# Designing a minibinder for the TipAS antibiotic-recognition domain

The target is a TipAS antibiotic-recognition domain protein from Streptococcus. Its site is largely helical, with aromatic and aliphatic side chains alongside charged ones.

Target sequence: MKKKEKKEKKMRKSEEKKRQKELSYSWESSLIKESNKKWNSYSNTKQKAILEECENIFLEIANFQQVGIKTPEIKELLVRWHKFIQNFYEPSLEVLRGLGHTYADDERFRVKFEEIDPDLPDFLKSAIDYYVDELEDIWLQEQYDILENKSEL

Starting binder: MKKKRKKKKIFAALILLAIITVAFQVLARRKGLPPEEKEEYIREYNKILDYYFKQFDEMEEEEDE

Predicted starting complex, target first:
């Protein structure tokens, strides 16, 4: 009984290592490699500060929900959230939007954010969508400016 | 002390794993990967997420270890 359970646990760990190897083999190997390289380049003190920042960001967003999605207060917190992610990977705007959707729509993540505040998952999704919409507008304007400058010879 | 730091590390790892999952979904859509490969990768990745969420929950229950 315990021998069978221990054998099944070893089998699951072996399968997990195989899956990690396959992820490493695929296109994500560069994402994982860059994230690990960047993270490991930080001092222990900086790593600790970044982990504390991660938790503080979500606590502060929850405390400031009442000021609204379209406010400088929430935008500044989402800039901090965006910068926290950049410690591991440079996310595209589509990835940022997908993270907001994951936080609210994946039950595993949703439950953890609900422990902070019951309204937080839906607020995060809406706030991140708005944040990304603003960045997309800025990005589009910059592309128009670049193209306009290149055509002016 | 050490337990709070370890719990924060696992939480950050879960956030990073979400980044990887979403990044894969975006890239797979843009590259037109076969549906079988996308589904298998997502299924395997969700098993990894479940494992880390289980580790997180066990730490919340075992605060004096």

The binder has 65 residues. Mutated positions from 8 to 30 lie in its first helix, and those from 37 to 60 in its second. All structures, and all verdicts on whether binding rises, falls or holds, are computed rather than measured. Each variant is built on and compared with the incumbent, the best design so far.

## 1. What do Leu14Ile, Leu27Lys and Glu40Arg do?

Result: The modelled interface improves, and all three mutations are kept. Leu14 only grazed target Phe109, whereas Ile14 packs against both Phe109 and Lys112. Lys27 gives up leucine's contact with target Trp27, and position 40 stays off the interface. The pose shifts, bringing binder Phe11 and Ile15 onto target Ile116 and Phe113, respectively. This wider hydrophobic packing may outweigh the loss of binder Lys8's salt bridge.

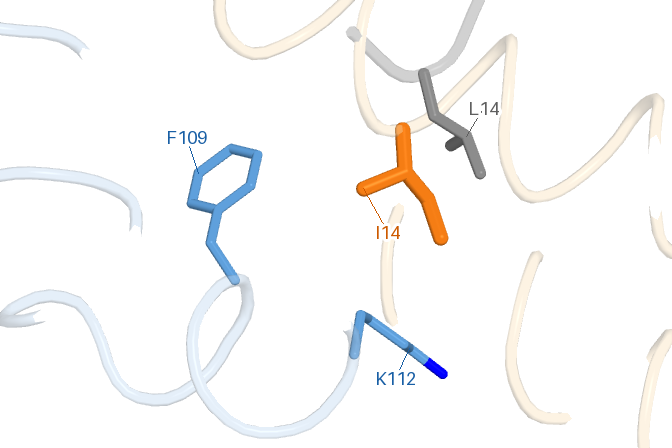
Leu14Ile beside target Phe109 and Lys112, with the old side chain gray, the new one orange and target residues blue. Only one of the repeated predictions is pictured each time, with dashes for its possible hydrogen bonds; the discussion ignores those that don't recur across predictions.

## 2. How do Phe24Tyr and Phe53Tyr fare?

Result: The variant scores far below the incumbent, with no reliable pose. Phe24 lay against target Trp27 and Glu28, and Phe53 against Arg108, Phe109 and Lys112. An added hydroxyl can be costly to bury, but this pair cannot show which position objects.

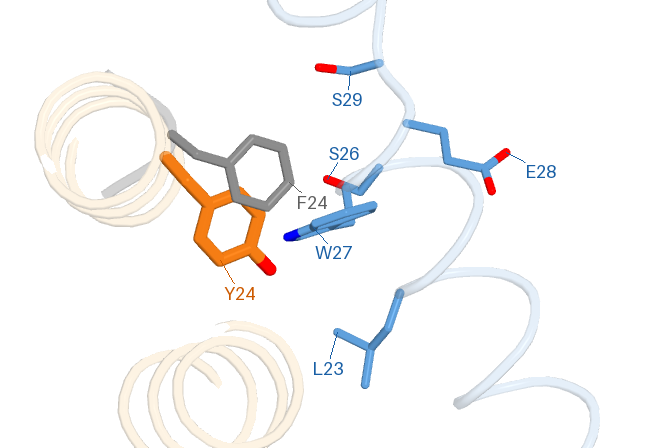
Phe24Tyr near target Trp27 and Glu28.

## 3. What follows from Ala12Val and Tyr41Leu?

Result: The modelled interface improves, making this the incumbent. Alanine scarcely reached target Leu51, while the larger valine packs against Leu51 and Cys54. Leu41 loses tyrosine's contact with target Trp27, so better filling at position 12 is the likelier benefit.

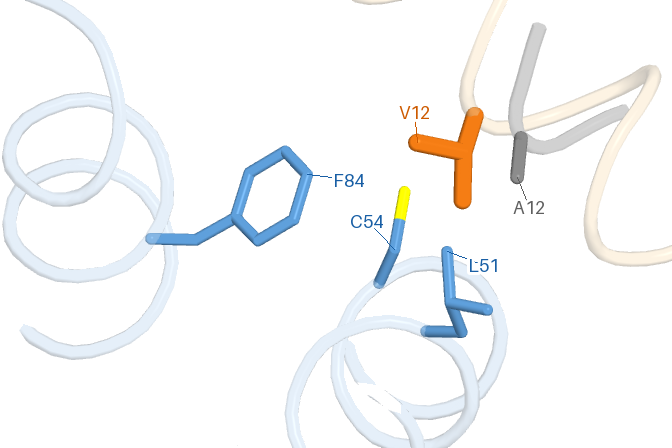
Ala12Val beside target Leu51, Cys54 and Phe84.

## 4. What about Glu37Ala, Leu49Asn and Phe53Ile?

Result: The modelled interface deteriorates sharply, and the binder's placement becomes uncertain. Glu37 had no stable contact, but Leu49 and Phe53 both covered target Arg108 and Phe109. A polar amide and a smaller, branched side chain probably cover that patch poorly.

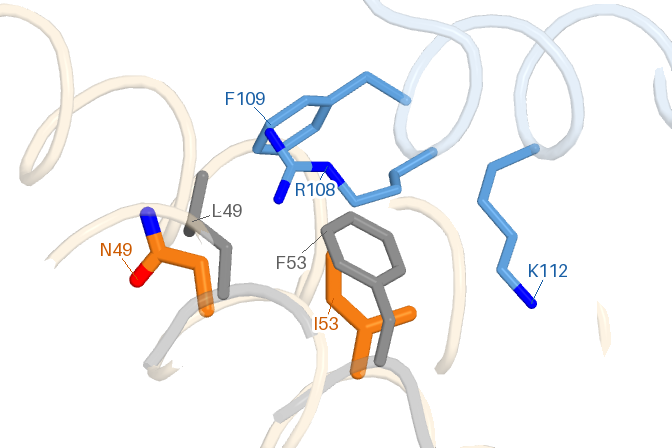
Phe53Ile and Leu49Asn, laid onto the earlier pose, near target Arg108, Phe109 and Lys112.

## 5. How do Val12Ala, Phe24Tyr and Leu49Ile compare?

Result: This variant scores below the incumbent. Ala12 only brushes target Leu51 and Cys54, where valine packed. Tyr24 keeps target Trp27 and adds Glu28, and Ile49 still meets Arg108 and Phe109. The loss fits a preference for valine at 12, though isoleucine's branching could also matter.

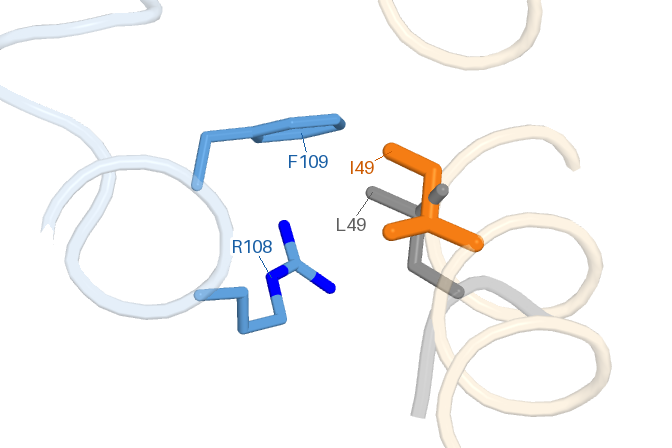
Leu49Ile beside target Arg108 and Phe109.

## 6. What do Ile20Arg, Phe24Tyr and Asn46Asp do?

Result: The variant scores above the incumbent and replaces it. Ile20 made only glancing contacts; Arg20 packs on target Trp27, which position 24 now leaves. Asp46 retains a backbone hydrogen bond to target Arg108 and turns the other hydrogen bond into a salt bridge, despite the like charge of target Asp106 nearby. Either gain could be responsible. Since Tyr24 is tolerated here, suspicion in variant 2 falls on Phe53Tyr.

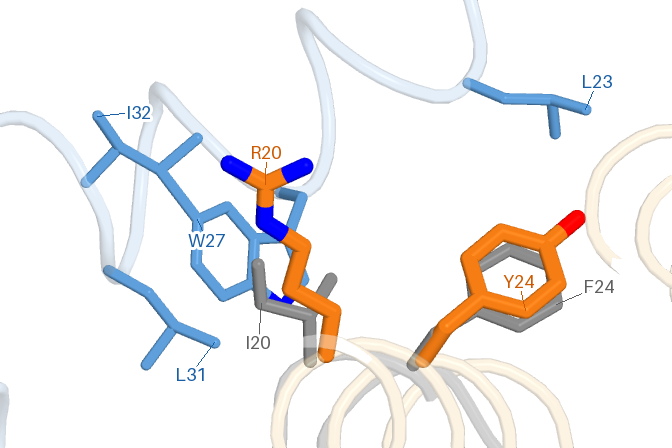
Ile20Arg and Phe24Tyr near target Trp27, Leu31 and Ile32.

## 7. How do Leu16Val, Glu44Gln and Ile48Asp fare?

Result: The modelled interface deteriorates. Val16 still touches target Phe88. Positions 44 and 48, previously unengaged, now reach target Ser26, and Asp48 also hydrogen-bonds to Trp27. These contacts do not explain the decline, although valine and aspartate both tend to weaken helices.

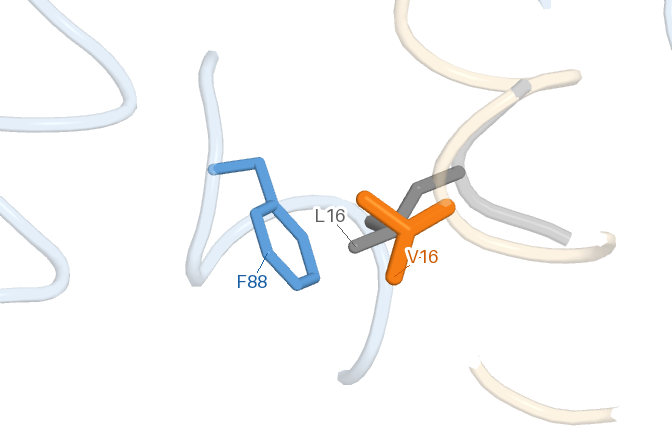
Leu16Val beside target Phe88.

## 8. What follows from Phe11Gln, Ile48Thr and Leu49Glu?

Result: The variant falls far below the incumbent, and no dependable pose emerges. Phe11 nestled among target Glu55, Phe58, Phe113 and Ile116, Leu49 covered Arg108 and Phe109, and Ile48 was free. Making two hydrophobic contacts polar is the probable cause.

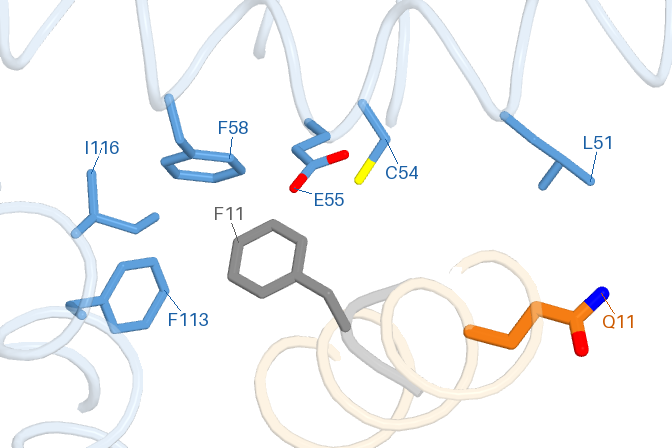
Phe11Gln, laid onto the earlier pose, near target Phe58, Phe113 and Ile116.

## 9. What about Arg20Tyr, Arg30Lys and Leu49Ile?

Result: The modelled interface deteriorates greatly. Tyr20 trades target Trp27 for Leu31, Ile32 and a hydrogen bond to Ser35. The shorter Lys30 loses arginine's salt bridge to target Glu94, and Ile49 keeps Phe109 but loses Arg108. The pose also shifts, so the new tyrosine contacts apparently cannot repay losses across the site.

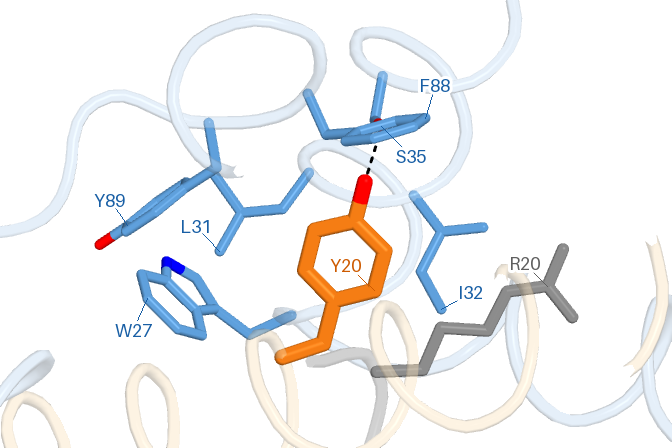
Arg20Tyr near target Trp27, Leu31, Ile32 and Ser35.

## 10. How do Phe11Met, Glu44Arg and Asp57Glu compare?

Result: They score far below the incumbent. Met11 holds target Phe113 but loses Glu55, Phe58 and Ile116, suggesting that a flexible chain cannot replace the broad ring. Glu57 keeps its charge yet loses the salt bridge to target Lys112. Position 44 remains unengaged.

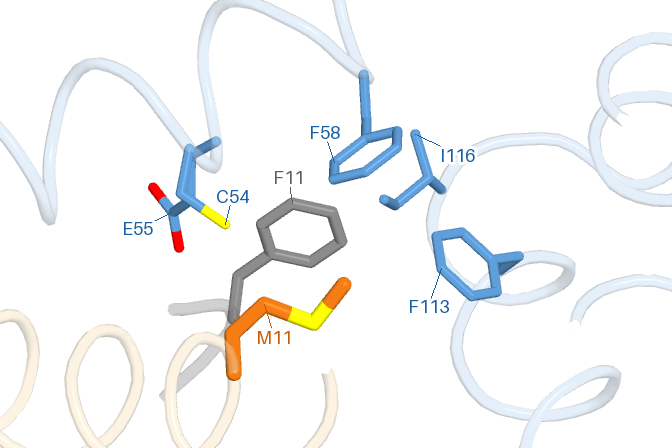
Phe11Met near target Glu55, Phe58, Phe113 and Ile116.

## 11. What do Lys8Asn, Ile15Phe and Glu60Arg do?

Result: The modelled interface deteriorates markedly. Asn8 loses target Glu55. Phe15 retains target Cys54 and Phe58 but loses Phe84 and Phe113, perhaps because its ring fits poorly. Arg60 gains a salt bridge to target Glu115 but puts positive charge beside Lys112, glutamate's former partner.

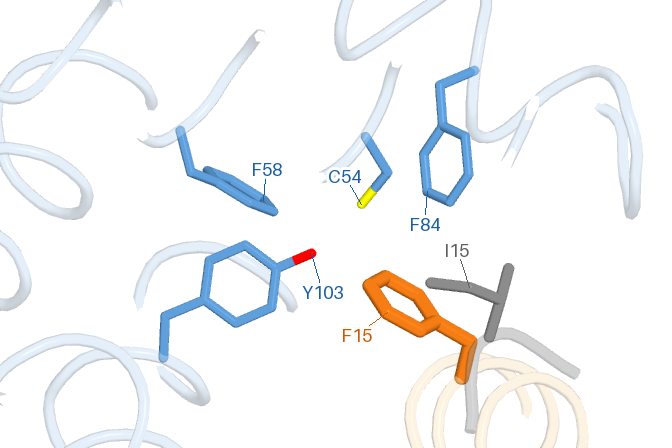
Ile15Phe near target Cys54, Phe58 and Phe84, with the old binder laid onto the new pose.

## 12. How do Leu17Tyr, Ile48Lys and Asp50Glu fare?

Result: The variant scores about level with the incumbent, which stays. Tyr17 loses target Phe109, position 48 remains free, and Glu50 preserves the salt bridge to target Arg108. In a shifted pose, binder Phe11 leaves target Phe58 and Phe113 for Leu51, while binder Val12 gains target Trp39. The exchanges may roughly cancel.

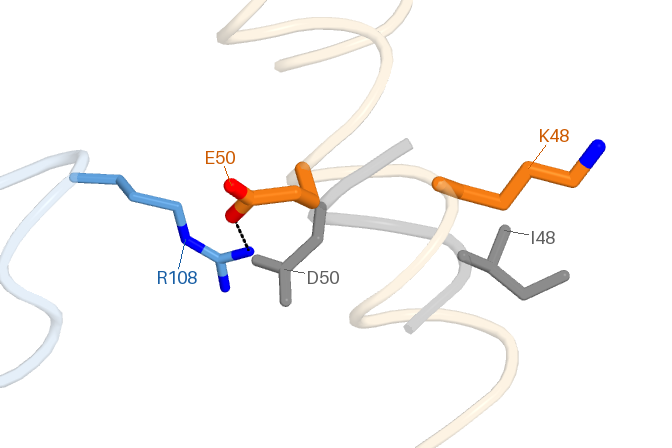
Asp50Glu and Ile48Lys with target Arg108, the old binder laid onto the new pose.

## 13. What follows from Val22Leu, Val26Leu and Phe53Lys?

Result: The score drops far below the incumbent's, leaving no trustworthy pose. Val22 sat against target Val95, Gly98 and Leu99, and Val26 against Glu94 and Val95, where leucines may be too large. Lys53 replaces a ring with positive charge where Phe53 met target Arg108 and Lys112, another plausible cause.

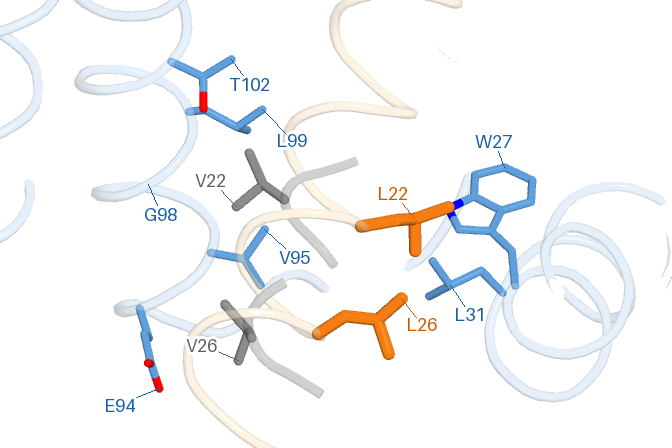
Val22Leu and Val26Leu, laid onto the earlier pose, near target Glu94, Val95, Gly98 and Leu99.

## 14. What about Ala18Leu and Gln25Thr?

Result: The modelled interface deteriorates steeply. Ala18 touched only target Phe109; leucine adds Leu99, Thr102 and Tyr103. Position 25 skims target Thr102 either way. Binder Val12 and Val26 each lose a contact, so the extra bulk may wedge the helix away.

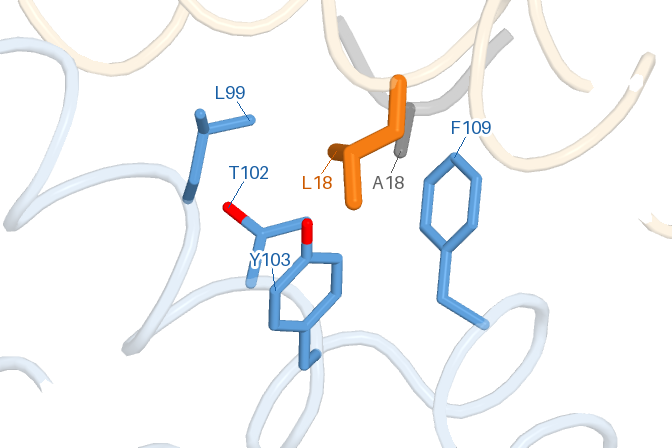
Ala18Leu among target Leu99, Thr102, Tyr103 and Phe109.

## 15. How do Ile14Arg, Glu44Ala and Phe53Leu compare?

Result: This variant scores far below the incumbent. Arg14 loses target Phe109 and brings like charge to Lys112. Leu53 keeps target Arg108 and Phe109 but loses Lys112, and binder Asp57's salt bridge to that lysine breaks. Position 44 still makes no contact. Disruption around Lys112 is the likely problem.

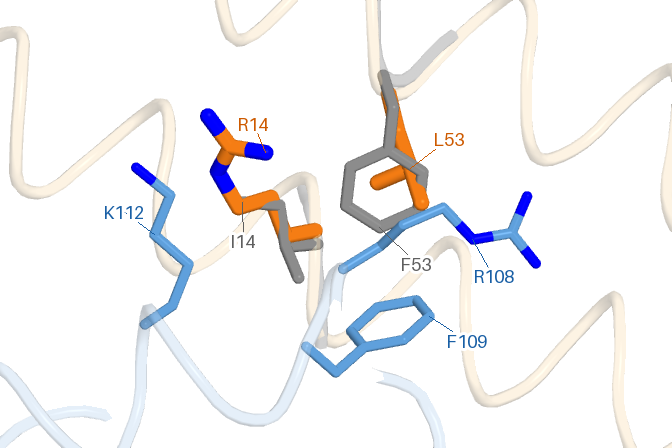
Phe53Leu and Ile14Arg near target Arg108, Phe109 and Lys112, with the old binder laid onto the new pose.

## 16. What do Lys8Arg, Asp46Arg and Ile48Gln do?

Result: The modelled interface deteriorates severely. Arg8 leaves target Glu55 for Asn44 and Leu51. Arg46 loses both bonds to target Arg108, as expected from charge reversal, and position 48 stays free. The pose shifts, pulling binder Phe11 off target Phe58, Phe113 and Ile116. Variant 12 withstood a similar move, which points toward position 46.

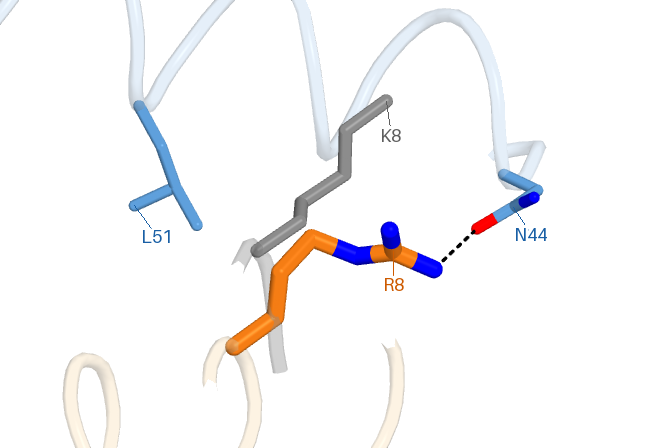
Lys8Arg near target Asn44 and Leu51, with the old binder laid onto the new pose.

## What the target wants

Variant 6 is the best design, scoring far above the start with a confidently predicted interface. It carries Ala12Val, Leu14Ile, Ile20Arg, Phe24Tyr, Leu27Lys, Glu40Arg, Tyr41Leu and Asn46Asp.

Final binder: MKKKRKKKKIFVAIILLAIRTVAYQVKARRKGLPPEEKERLIREYDKILDYYFKQFDEMEEEEDE

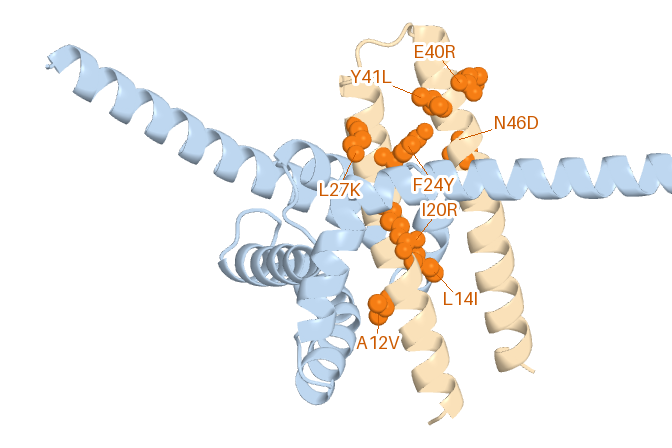
The final complex, with the target pale blue, the binder pale orange and side chains that differ from the start as orange spheres.

Because mutations came in groups, individual preferences are inferences. On the first helix, the predictions favor closely fitted hydrophobic side chains: Phe11 against target Phe58, Phe113 and Ile116, Val12 against Leu51 and Cys54, Ile14 against Phe109, and Ile15 against Phe84 and Phe113. Binder positions 18, 22 and 26 appear best kept small. Binder Arg20 rests on target Trp27, and binder Arg29 and Arg30 pair with target Glu94.

On the second helix, the predictions favor Leu49 and Phe53 over target Arg108 and Phe109; every variant replacing either scores lower. Acidic residues complete the interface, at binder positions 46 and 50 for target Arg108, and 57 and 60 for Lys112. The changes to avoid are positive charge facing those two residues, polar replacements at binder positions 11, 49 and 53, and extra bulk at 15 and 18.